The nanobody covered a largely nonpolar patch on a bacterial DUF3088 domain-containing protein, where a loop ran into a short helix beside several strands and the start of the chain. The structures and binding effects described here were inferred by computation, and none was observed in an experiment.

Target sequence: MRDTLYVLRPGFSDKGAVWFCPYSAQVIGLLTYYPRLRETLDVVELDFMKPRYPVATLLGEDHQSLPVLVLGAGSPSSAKDVHVEEAGGVRYVSKTIEILRYLAATRGLPAPH

Starting nanobody: QVQLQESGGGLVQPGGSLRLSCAASGSTFSIYSMGWYRQAPGKQRELVAAIAINGRAVYADSVKGRFTISRDNAKNTVYLQMNSLKPEDTAVYYCTAYDLETPREYWGQGTQVTVSS

Predicted structure:
Amino acid sequence: MRDTLYVLRPGFSDKGAVWFCPYSAQVIGLLTYYPRLRETLDVVELDFMKPRYPVATLLGEDHQSLPVLVLGAGSPSSAKDVHVEEAGGVRYVSKTIEILRYLAATRGLPAPH
Amino acid sequence: QVQLQESGGGLVQPGGSLRLSCAASGSTFSIYSMGWYRQAPGKQRELVAAIAINGRAVYADSVKGRFTISRDNAKNTVYLQMNSLKPEDTAVYYCTAYDLETPREYWGQGTQVTVSS
Repeated sequence: MRDTLYVLRPGFSDKGAVWFCPYSAQVIGLLTYYPRLRETLDVVELDFMKPRYPVATLLGEDHQSLPVLVLGAGSPSSAKDVHVEEAGGVRYVSKTIEILRYLAATRGLPAPH
Repeated sequence: QVQLQESGGGLVQPGGSLRLSCAASGSTFSIYSMGWYRQAPGKQRELVAAIAINGRAVYADSVKGRFTISRDNAKNTVYLQMNSLKPEDTAVYYCTAYDLETPREYWGQGTQVTVSS
């Protein structure tokens, strides 16, 4: 299993308007800067409305914020200034800046400033 | 490749009950979650309920307390017990299964549920 990056699908409706998620956009931006990064992970776009399936069944209803990086079985369990969390035997990184740090460190990319 | 077969839909009066079933076949070893979406005419699809292989279940707010999802892992089958049905539950209900390894979501052909007097 590869690392999987779950992001909010842009153009979602909420409070009578259409939005995008700026945090999801940051991790997608990294993929735009370094397109070969996509060769090392999968990207899955989810709808805004909760429950955010399949993240909700995977991590639990209290851990549905996006973006989230779910780690593959062989992926490093640590990186500098990254809090790797666990739910139901699944390891993940939930804070956007830490997702960027983890991907940069594990893929040999420049670190986020 | 995963095939999903739904059954149990039909016509029921308000306040009644139905039980949907969905069996998965094919390459099912990596299926982590199974569940149900529904879609009424002119509306966006919505997740109704889903359940992971470890038994963790989630529900849409609109069905909490009325619907119960369960799973038989040995049979690769998911069940949706729908109680206290309302006209607004009328929709095509689609079985779904999520393969964590690919990752990929699989869909059934849908089964119609109609709640009407």

Residues were numbered sequentially along each chain, without an antibody numbering scheme. Every swap was made in the binder and judged against the baseline, the best design up to that round.

The first round made Tyr98Ser in CDR3, where the tyrosine hydrogen-bonded to the target's Tyr6 and lay against its Tyr53 and Pro54. The result was likely a far poorer binder than the baseline. No reliable pose emerged. Serine kept a hydroxyl, but probably lacked the reach and ring surface to replace those contacts.

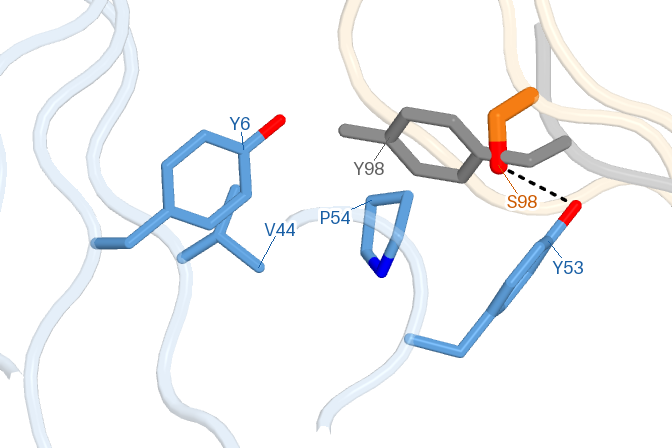
Tyr98Ser beside the target's Tyr6, Tyr53 and Pro54, with the old side chain gray, the new one orange and target residues blue. Here and below, any dashes link polar atoms that lie close in one sampled model; the text goes by what most predictions agree on, which may be fewer bonds.

Round two combined Ser33Ala/Ala52Val/Arg56Lys/Ala97Pro. Ser33 had hydrogen-bonded to the target's Tyr53 and Thr57, Ala52 had rested on Thr57, Arg56 had bonded to the backbone of Thr57 and Leu58, and Ala97 had grazed Tyr53. The variant was expected to fall far short of the baseline. It could not be placed with confidence, and no single swap could be blamed.

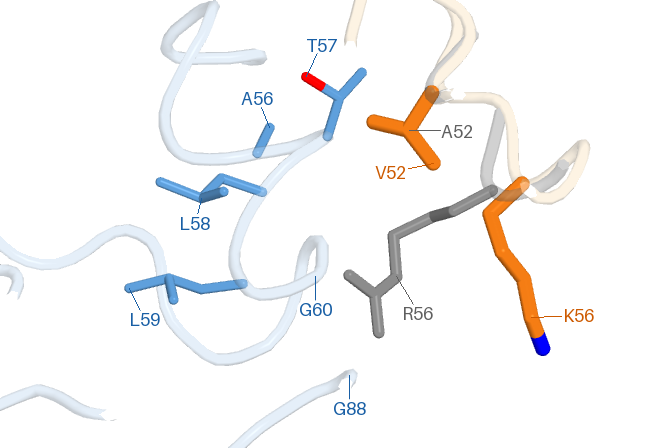
Arg56Lys and Ala52Val, overlaid on the earlier pose near the target's Thr57, Leu58 and Gly60.

Ala50Ser/Arg56Leu/Leu100Trp altered the alanine against the target's Tyr53, the arginine on its helix, and the leucine against its Met1 and Leu58. Predicted binding weakened sharply, leaving no dependable pose. Leucine could not supply arginine's side-chain hydrogen bonds, though the other swaps may also have contributed.

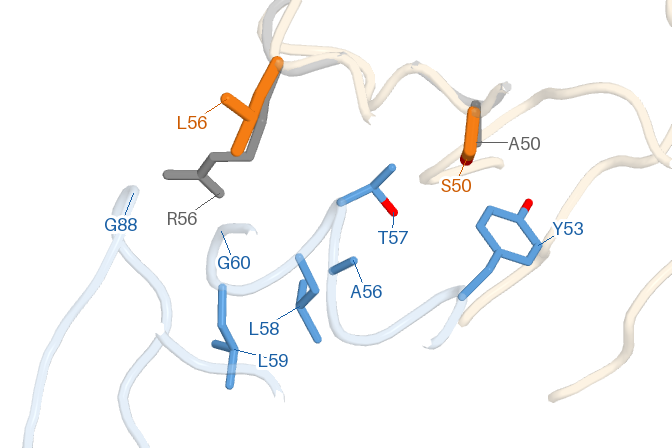
Arg56Leu and Ala50Ser, overlaid on the earlier pose near the target's Tyr53, Thr57 and Leu58.

Next came Ala52Arg/Tyr59Phe/Tyr98Trp. Ala52 had sat on the target's Thr57, Tyr59 had brushed Pro51 and Glu61, and Tyr98 had bonded to Tyr6. This was likely a much poorer binder, and its placement was uncertain. Crowding by either the arginine or the tryptophan was a plausible cause.

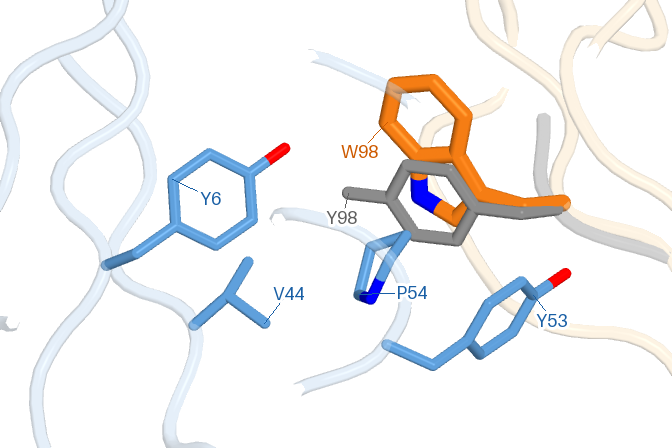
Tyr98Trp, overlaid on the earlier pose beside the target's Tyr6, Tyr53 and Pro54.

Round five made Ser33Ala/Leu100Arg/Thr102Lys/Glu105Met. Ser33 had bonded to the target's Tyr53 and Thr57, Leu100 had met Met1 and Leu58, Thr102 had skimmed Asp42, and Glu105 had leaned on Tyr53. The variant was expected to surpass the baseline, and all four swaps were carried forward. Ala33 kept its backbone bond to Tyr53 but gave up the bond to Thr57, and the binder's Thr96 lost its packing on Tyr53. The other new residues kept their predecessors' partners. Methionine may have suited the aromatic ring better than a charged glutamate, but its share was not isolated.

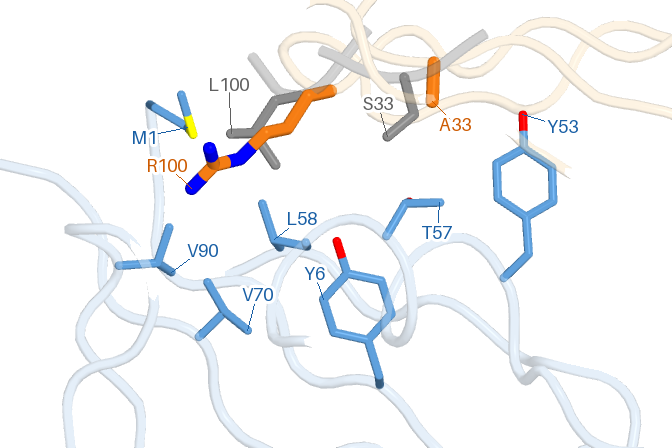
Leu100Arg and Ser33Ala with the target's Met1, Tyr53, Thr57 and Leu58.

Tyr98Met replaced the ring that still bonded to the target's Tyr6 and pressed on Pro54. In the model it weakened binding greatly, and no trustworthy pose remained. Together with the serine result, this suggested that neither a hydroxyl nor a flexible nonpolar chain could stand in for tyrosine.

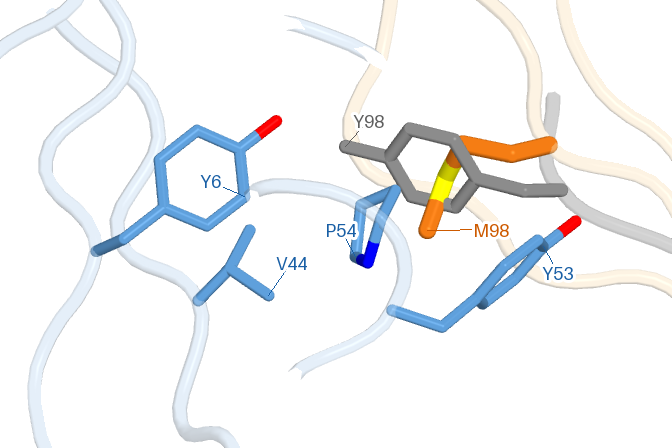
Tyr98Met beside the target's Tyr6, Tyr53 and Pro54.

Ala50Leu enlarged a CDR2 residue lying against the target's Tyr53. It was likely a far poorer binder than the baseline. The complex could not be modelled confidently, perhaps because the space beside that ring had room for little more than a methyl group.

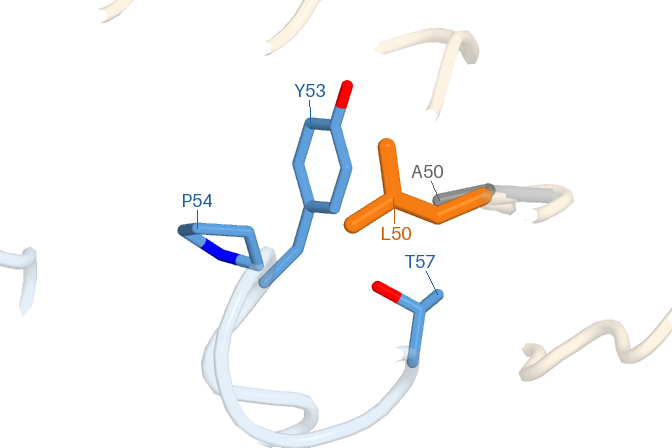
Ala50Leu, overlaid on the earlier pose near the target's Tyr53, Pro54 and Thr57.

Round eight made Arg56Lys alone. The arginine had bonded to the backbone of the target's Thr57 and Leu58 and packed against Thr57 and Gly60. The variant was expected to roughly equal the baseline, which stayed in place. Lysine only grazed Thr57, while the binder's Gln44 gained a hydrogen bond to the target's Ser13. Arginine's bonds therefore seemed dispensable here, perhaps because a positive charge still sat by the helix's end.

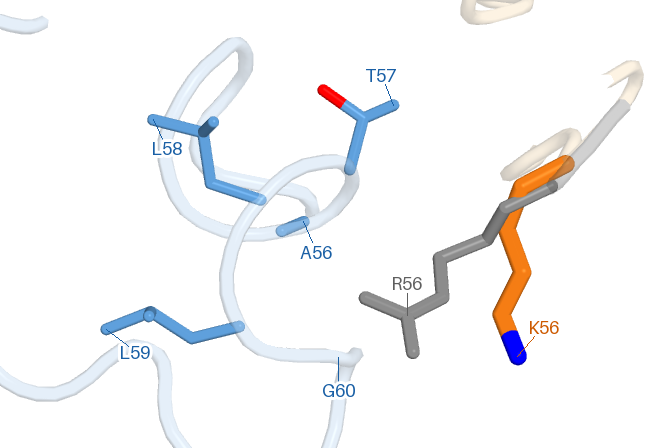
Arg56Lys near the target's Thr57, Leu58 and Gly60.

Glu101Ser shortened a CDR3 residue that rested on the target's Met1. It strengthened predicted binding and joined the baseline. Serine hardly touched Met1, so the contacts did not explain the gain. Removing a negative charge from a loop that passed the target's Asp42 may have helped.

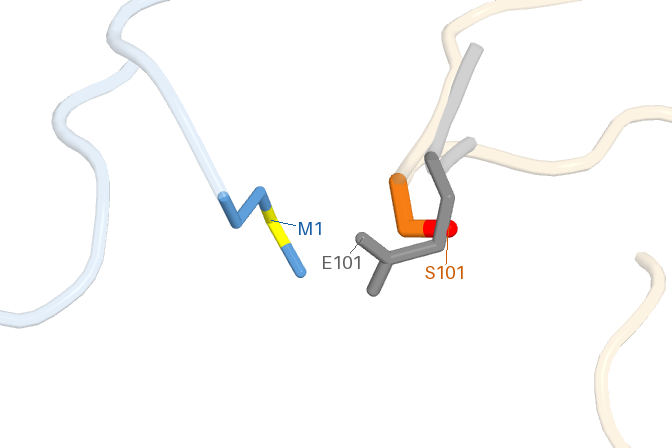
Glu101Ser next to the target's Met1.

Round ten combined Ala33Gly/Arg56Leu/Thr96Ser. The backbone of Ala33 and the side chain of Thr96 had bonded to the target's Tyr53, and Arg56 to the backbone of Thr57. This was likely a much poorer binder, with no credible pose. Trimming methyl groups near Tyr53 could have loosened the fit, although the loss of arginine's charge was also a candidate.

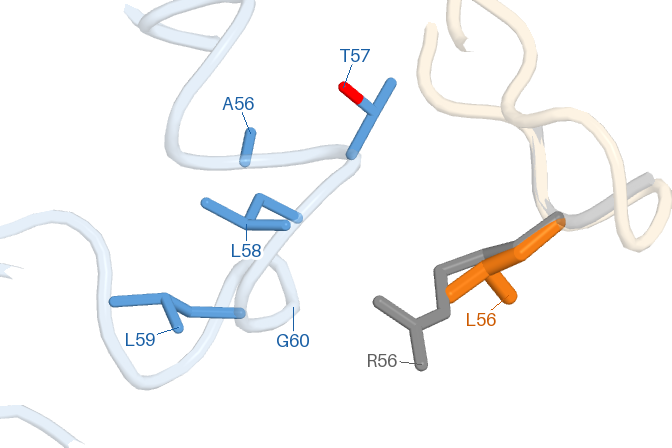
Arg56Leu, overlaid on the earlier pose near the target's Thr57, Leu58 and Gly60.

In Ala33Val/Ile53Thr/Tyr98Phe/Arg100Leu, the binder's Ile53 had no lasting contact, while Ala33 had bonded to the target's Tyr53, Tyr98 to Tyr6, and Arg100 had lain on Met1 and Leu58. The variant was expected to fall well short of the baseline. Val33 added packing on the target's Tyr53 and Thr57, Leu100 moved from Met1 to Pro54, and the binder's Lys64 formed a salt bridge with the target's Glu61. Phe98 kept its packing and gained a backbone bond to Tyr53, but lost the bond to Tyr6, one possible reason for the drop.

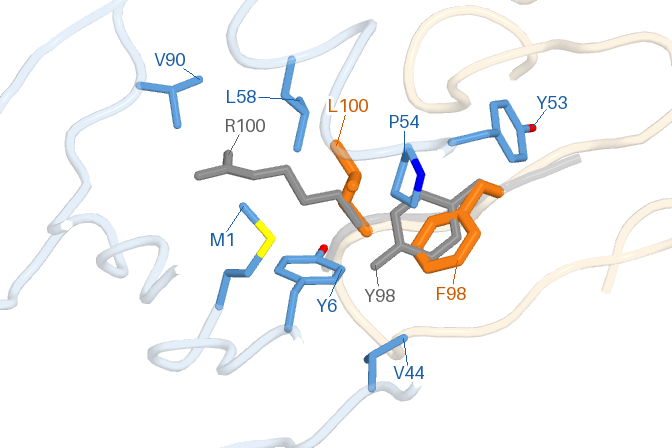
Tyr98Phe and Arg100Leu with the target's Met1, Tyr6, Tyr53, Pro54 and Leu58.

Phe29Ser/Tyr32His/Val58Ile changed two CDR1 residues that then had no stable contact, and a CDR2 valine lying on the target's Pro51, Ala56 and Glu61. Predicted binding strengthened, and this became the baseline. Ser29 stayed clear of the target, but His32 hydrogen-bonded to its Thr57 and packed on Thr57 and Leu58. The binder's Ile58 reached the target's Tyr53 and Thr57 as well, and Ala33 settled on Thr57. The binder's Arg45 also no longer sat close to the like-charged target Arg9. A closer fit around the helix probably helped, though the credit belonged to the set.

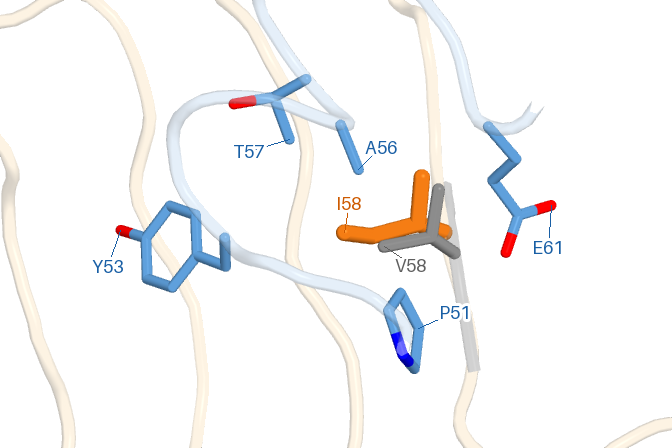
Val58Ile among the target's Pro51, Tyr53, Ala56, Thr57 and Glu61.

Ile58Tyr then replaced the isoleucine nestled among the target's Pro51, Tyr53, Ala56, Thr57 and Glu61. It was likely a far poorer binder. The new ring bonded to the backbone of Ala56 but lost Tyr53, and the binder's Arg56 traded its hold on the target's Thr57 and Leu58 for a salt bridge with Glu61. The ring was probably too bulky to preserve the fit, whatever polar contacts it added.

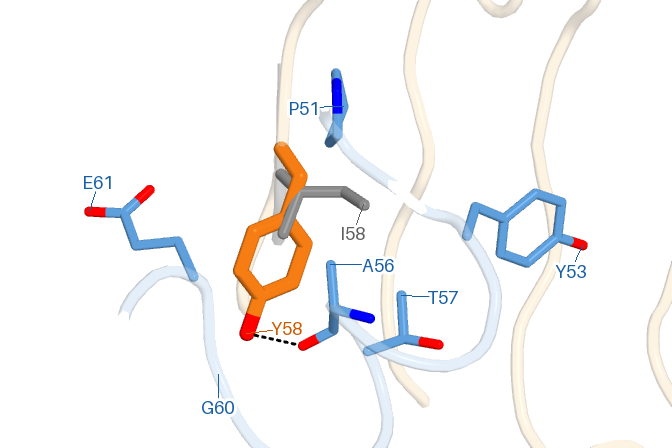
Ile58Tyr among the target's Pro51, Tyr53, Ala56, Thr57 and Glu61.

Round fourteen made His32Tyr/Arg56Lys/Tyr98Phe/Lys102Ser. His32 and Arg56 had bonded to the target's helix at Thr57, Tyr98 had bonded to Tyr6, and Lys102 had brushed Asp42. The variant was expected to fall far below the baseline. Tyr32 bonded to the backbone of Thr57, Lys56 lost steady contact, and Phe98 touched Tyr6 without bonding. The binder's Ile58 left the target's Tyr53, and its Arg45 again approached the target's Arg9. The missing hydroxyl at position 98 was again a suspect, but phenylalanine was never tried alone.

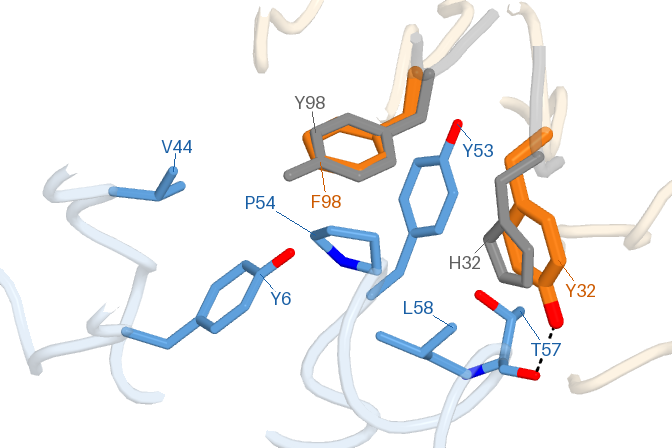
Tyr98Phe and His32Tyr with the target's Tyr6, Tyr53, Pro54, Thr57 and Leu58.

Ala33Ser/Ala52His/Thr96Gly changed two residues that bonded to the target's Tyr53 and, at position 52, one that skimmed Thr57. Computed binding weakened severely, and no pose was reliable. Serine had been accommodated at position 33 in the starting design, so a crowding histidine or the loss of threonine's side chain seemed likelier causes.

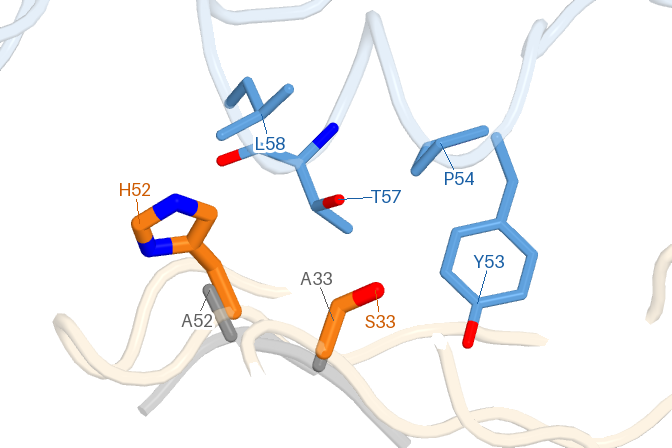
Ala33Ser and Ala52His, overlaid on the earlier pose near the target's Tyr53, Thr57 and Leu58.

Ile58Thr/Tyr59Ile/Arg100Leu replaced the isoleucine spanning the target's Tyr53 and helix, the tyrosine grazing Pro51 and Glu61, and the arginine on Met1, Leu58 and Val90. This was likely a much poorer binder. Thr58 bonded to the target's Thr57 but lost Tyr53, Leu100 kept only Met1, and the binder's His32 came off the helix altogether. Fresh packing by the binder's Ala50, Tyr98 and Ser101 apparently did not compensate.

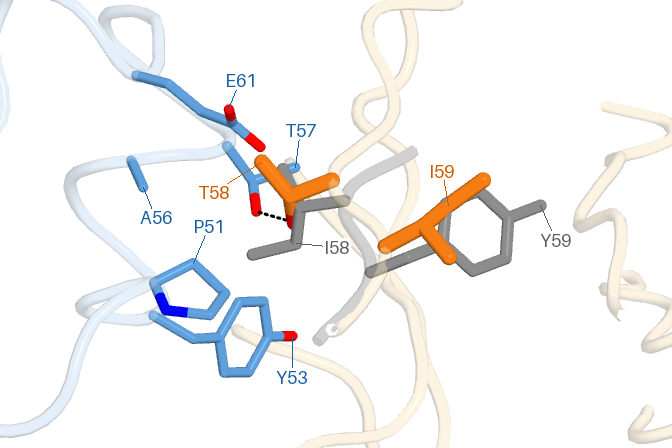
Ile58Thr and Tyr59Ile near the target's Pro51, Tyr53, Thr57 and Glu61.

Thr96Leu removed a hydroxyl that hydrogen-bonded to the target's Tyr53. The variant was expected to fall short of the baseline. Leucine packed against the ring instead, and the binder's Tyr98 gained contacts with the target's Tyr6 and Tyr53, but framework Tyr37 lost its own contact with Tyr53. The site seemed to prefer a compact polar partner to extra nonpolar bulk.

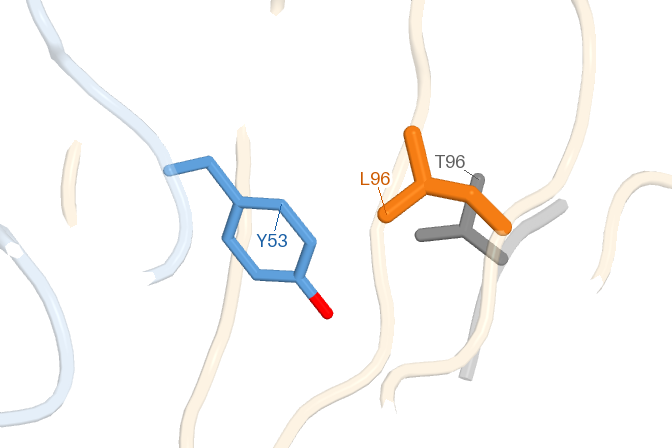
Thr96Leu beside the target's Tyr53.

Round eighteen combined Gly35Thr/Ile58Leu/Tyr59Arg/Ala97Pro. Gly35 and Ala97 had lightly touched the target's Tyr53, Ile58 had packed from Pro51 to Glu61, and Tyr59 had brushed those two residues. Predicted binding weakened greatly, with no convincing pose. Added bulk near Tyr53 or a proline straining the base of CDR3 could have been responsible.

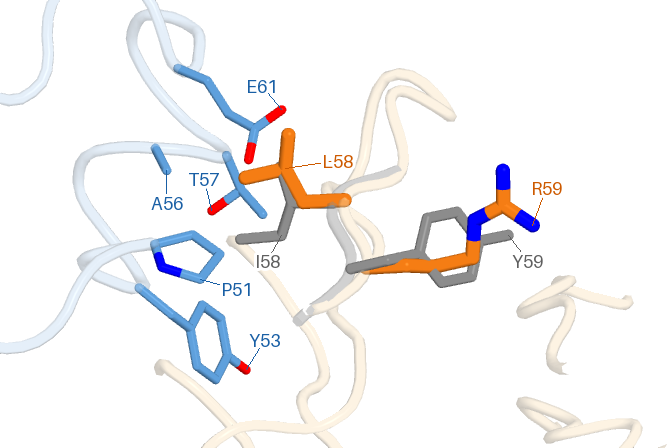
Ile58Leu and Tyr59Arg, overlaid on the earlier pose near the target's Pro51, Tyr53, Thr57 and Glu61.

The best design overall was the baseline from round twelve, carrying Phe29Ser/Tyr32His/Ser33Ala/Val58Ile/Leu100Arg/Glu101Ser/Thr102Lys/Glu105Met. It was predicted to bind far better than the starting nanobody, with a confidently modelled interface.

Final nanobody: QVQLQESGGGLVQPGGSLRLSCAASGSTSSIHAMGWYRQAPGKQRELVAAIAINGRAIYADSVKGRFTISRDNAKNTVYLQMNSLKPEDTAVYYCTAYDRSKPRMYWGQGTQVTVSS

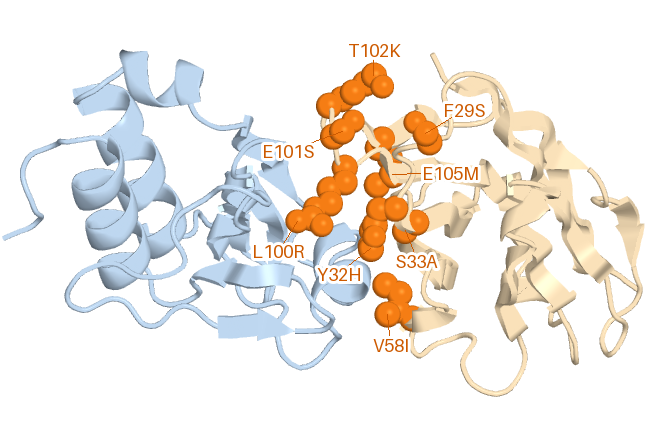
The whole final complex, with the target pale blue, the binder pale orange and side chains differing from the start as orange spheres.

The predictions favored a binder that closely enclosed the target's Tyr53, using small Ala33 and Ala50, a hydrogen bond from Thr96, and packing from Tyr37, Leu47 and Met105. They also favored tyrosine at binder position 98, whose ring covered the target's Tyr53 and Pro54 while it bonded to Tyr6. Along the target's helix, the preferred combination was a compact, branched Ile58, a hydrogen-bonding His32, and Arg56, for which lysine was tolerated in an earlier baseline. At the edge, the binder's Arg100 lay on the target's Met1, Leu58 and Val90, and position 101 did better as serine than as glutamate.

The clearest changes to avoid were serine or methionine at binder position 98, leucine at 50 or 96, and tyrosine at 58. Larger residues at 52, leucine at 56 and proline at 97 appeared only in poorly scoring combinations, so the case against them was weaker.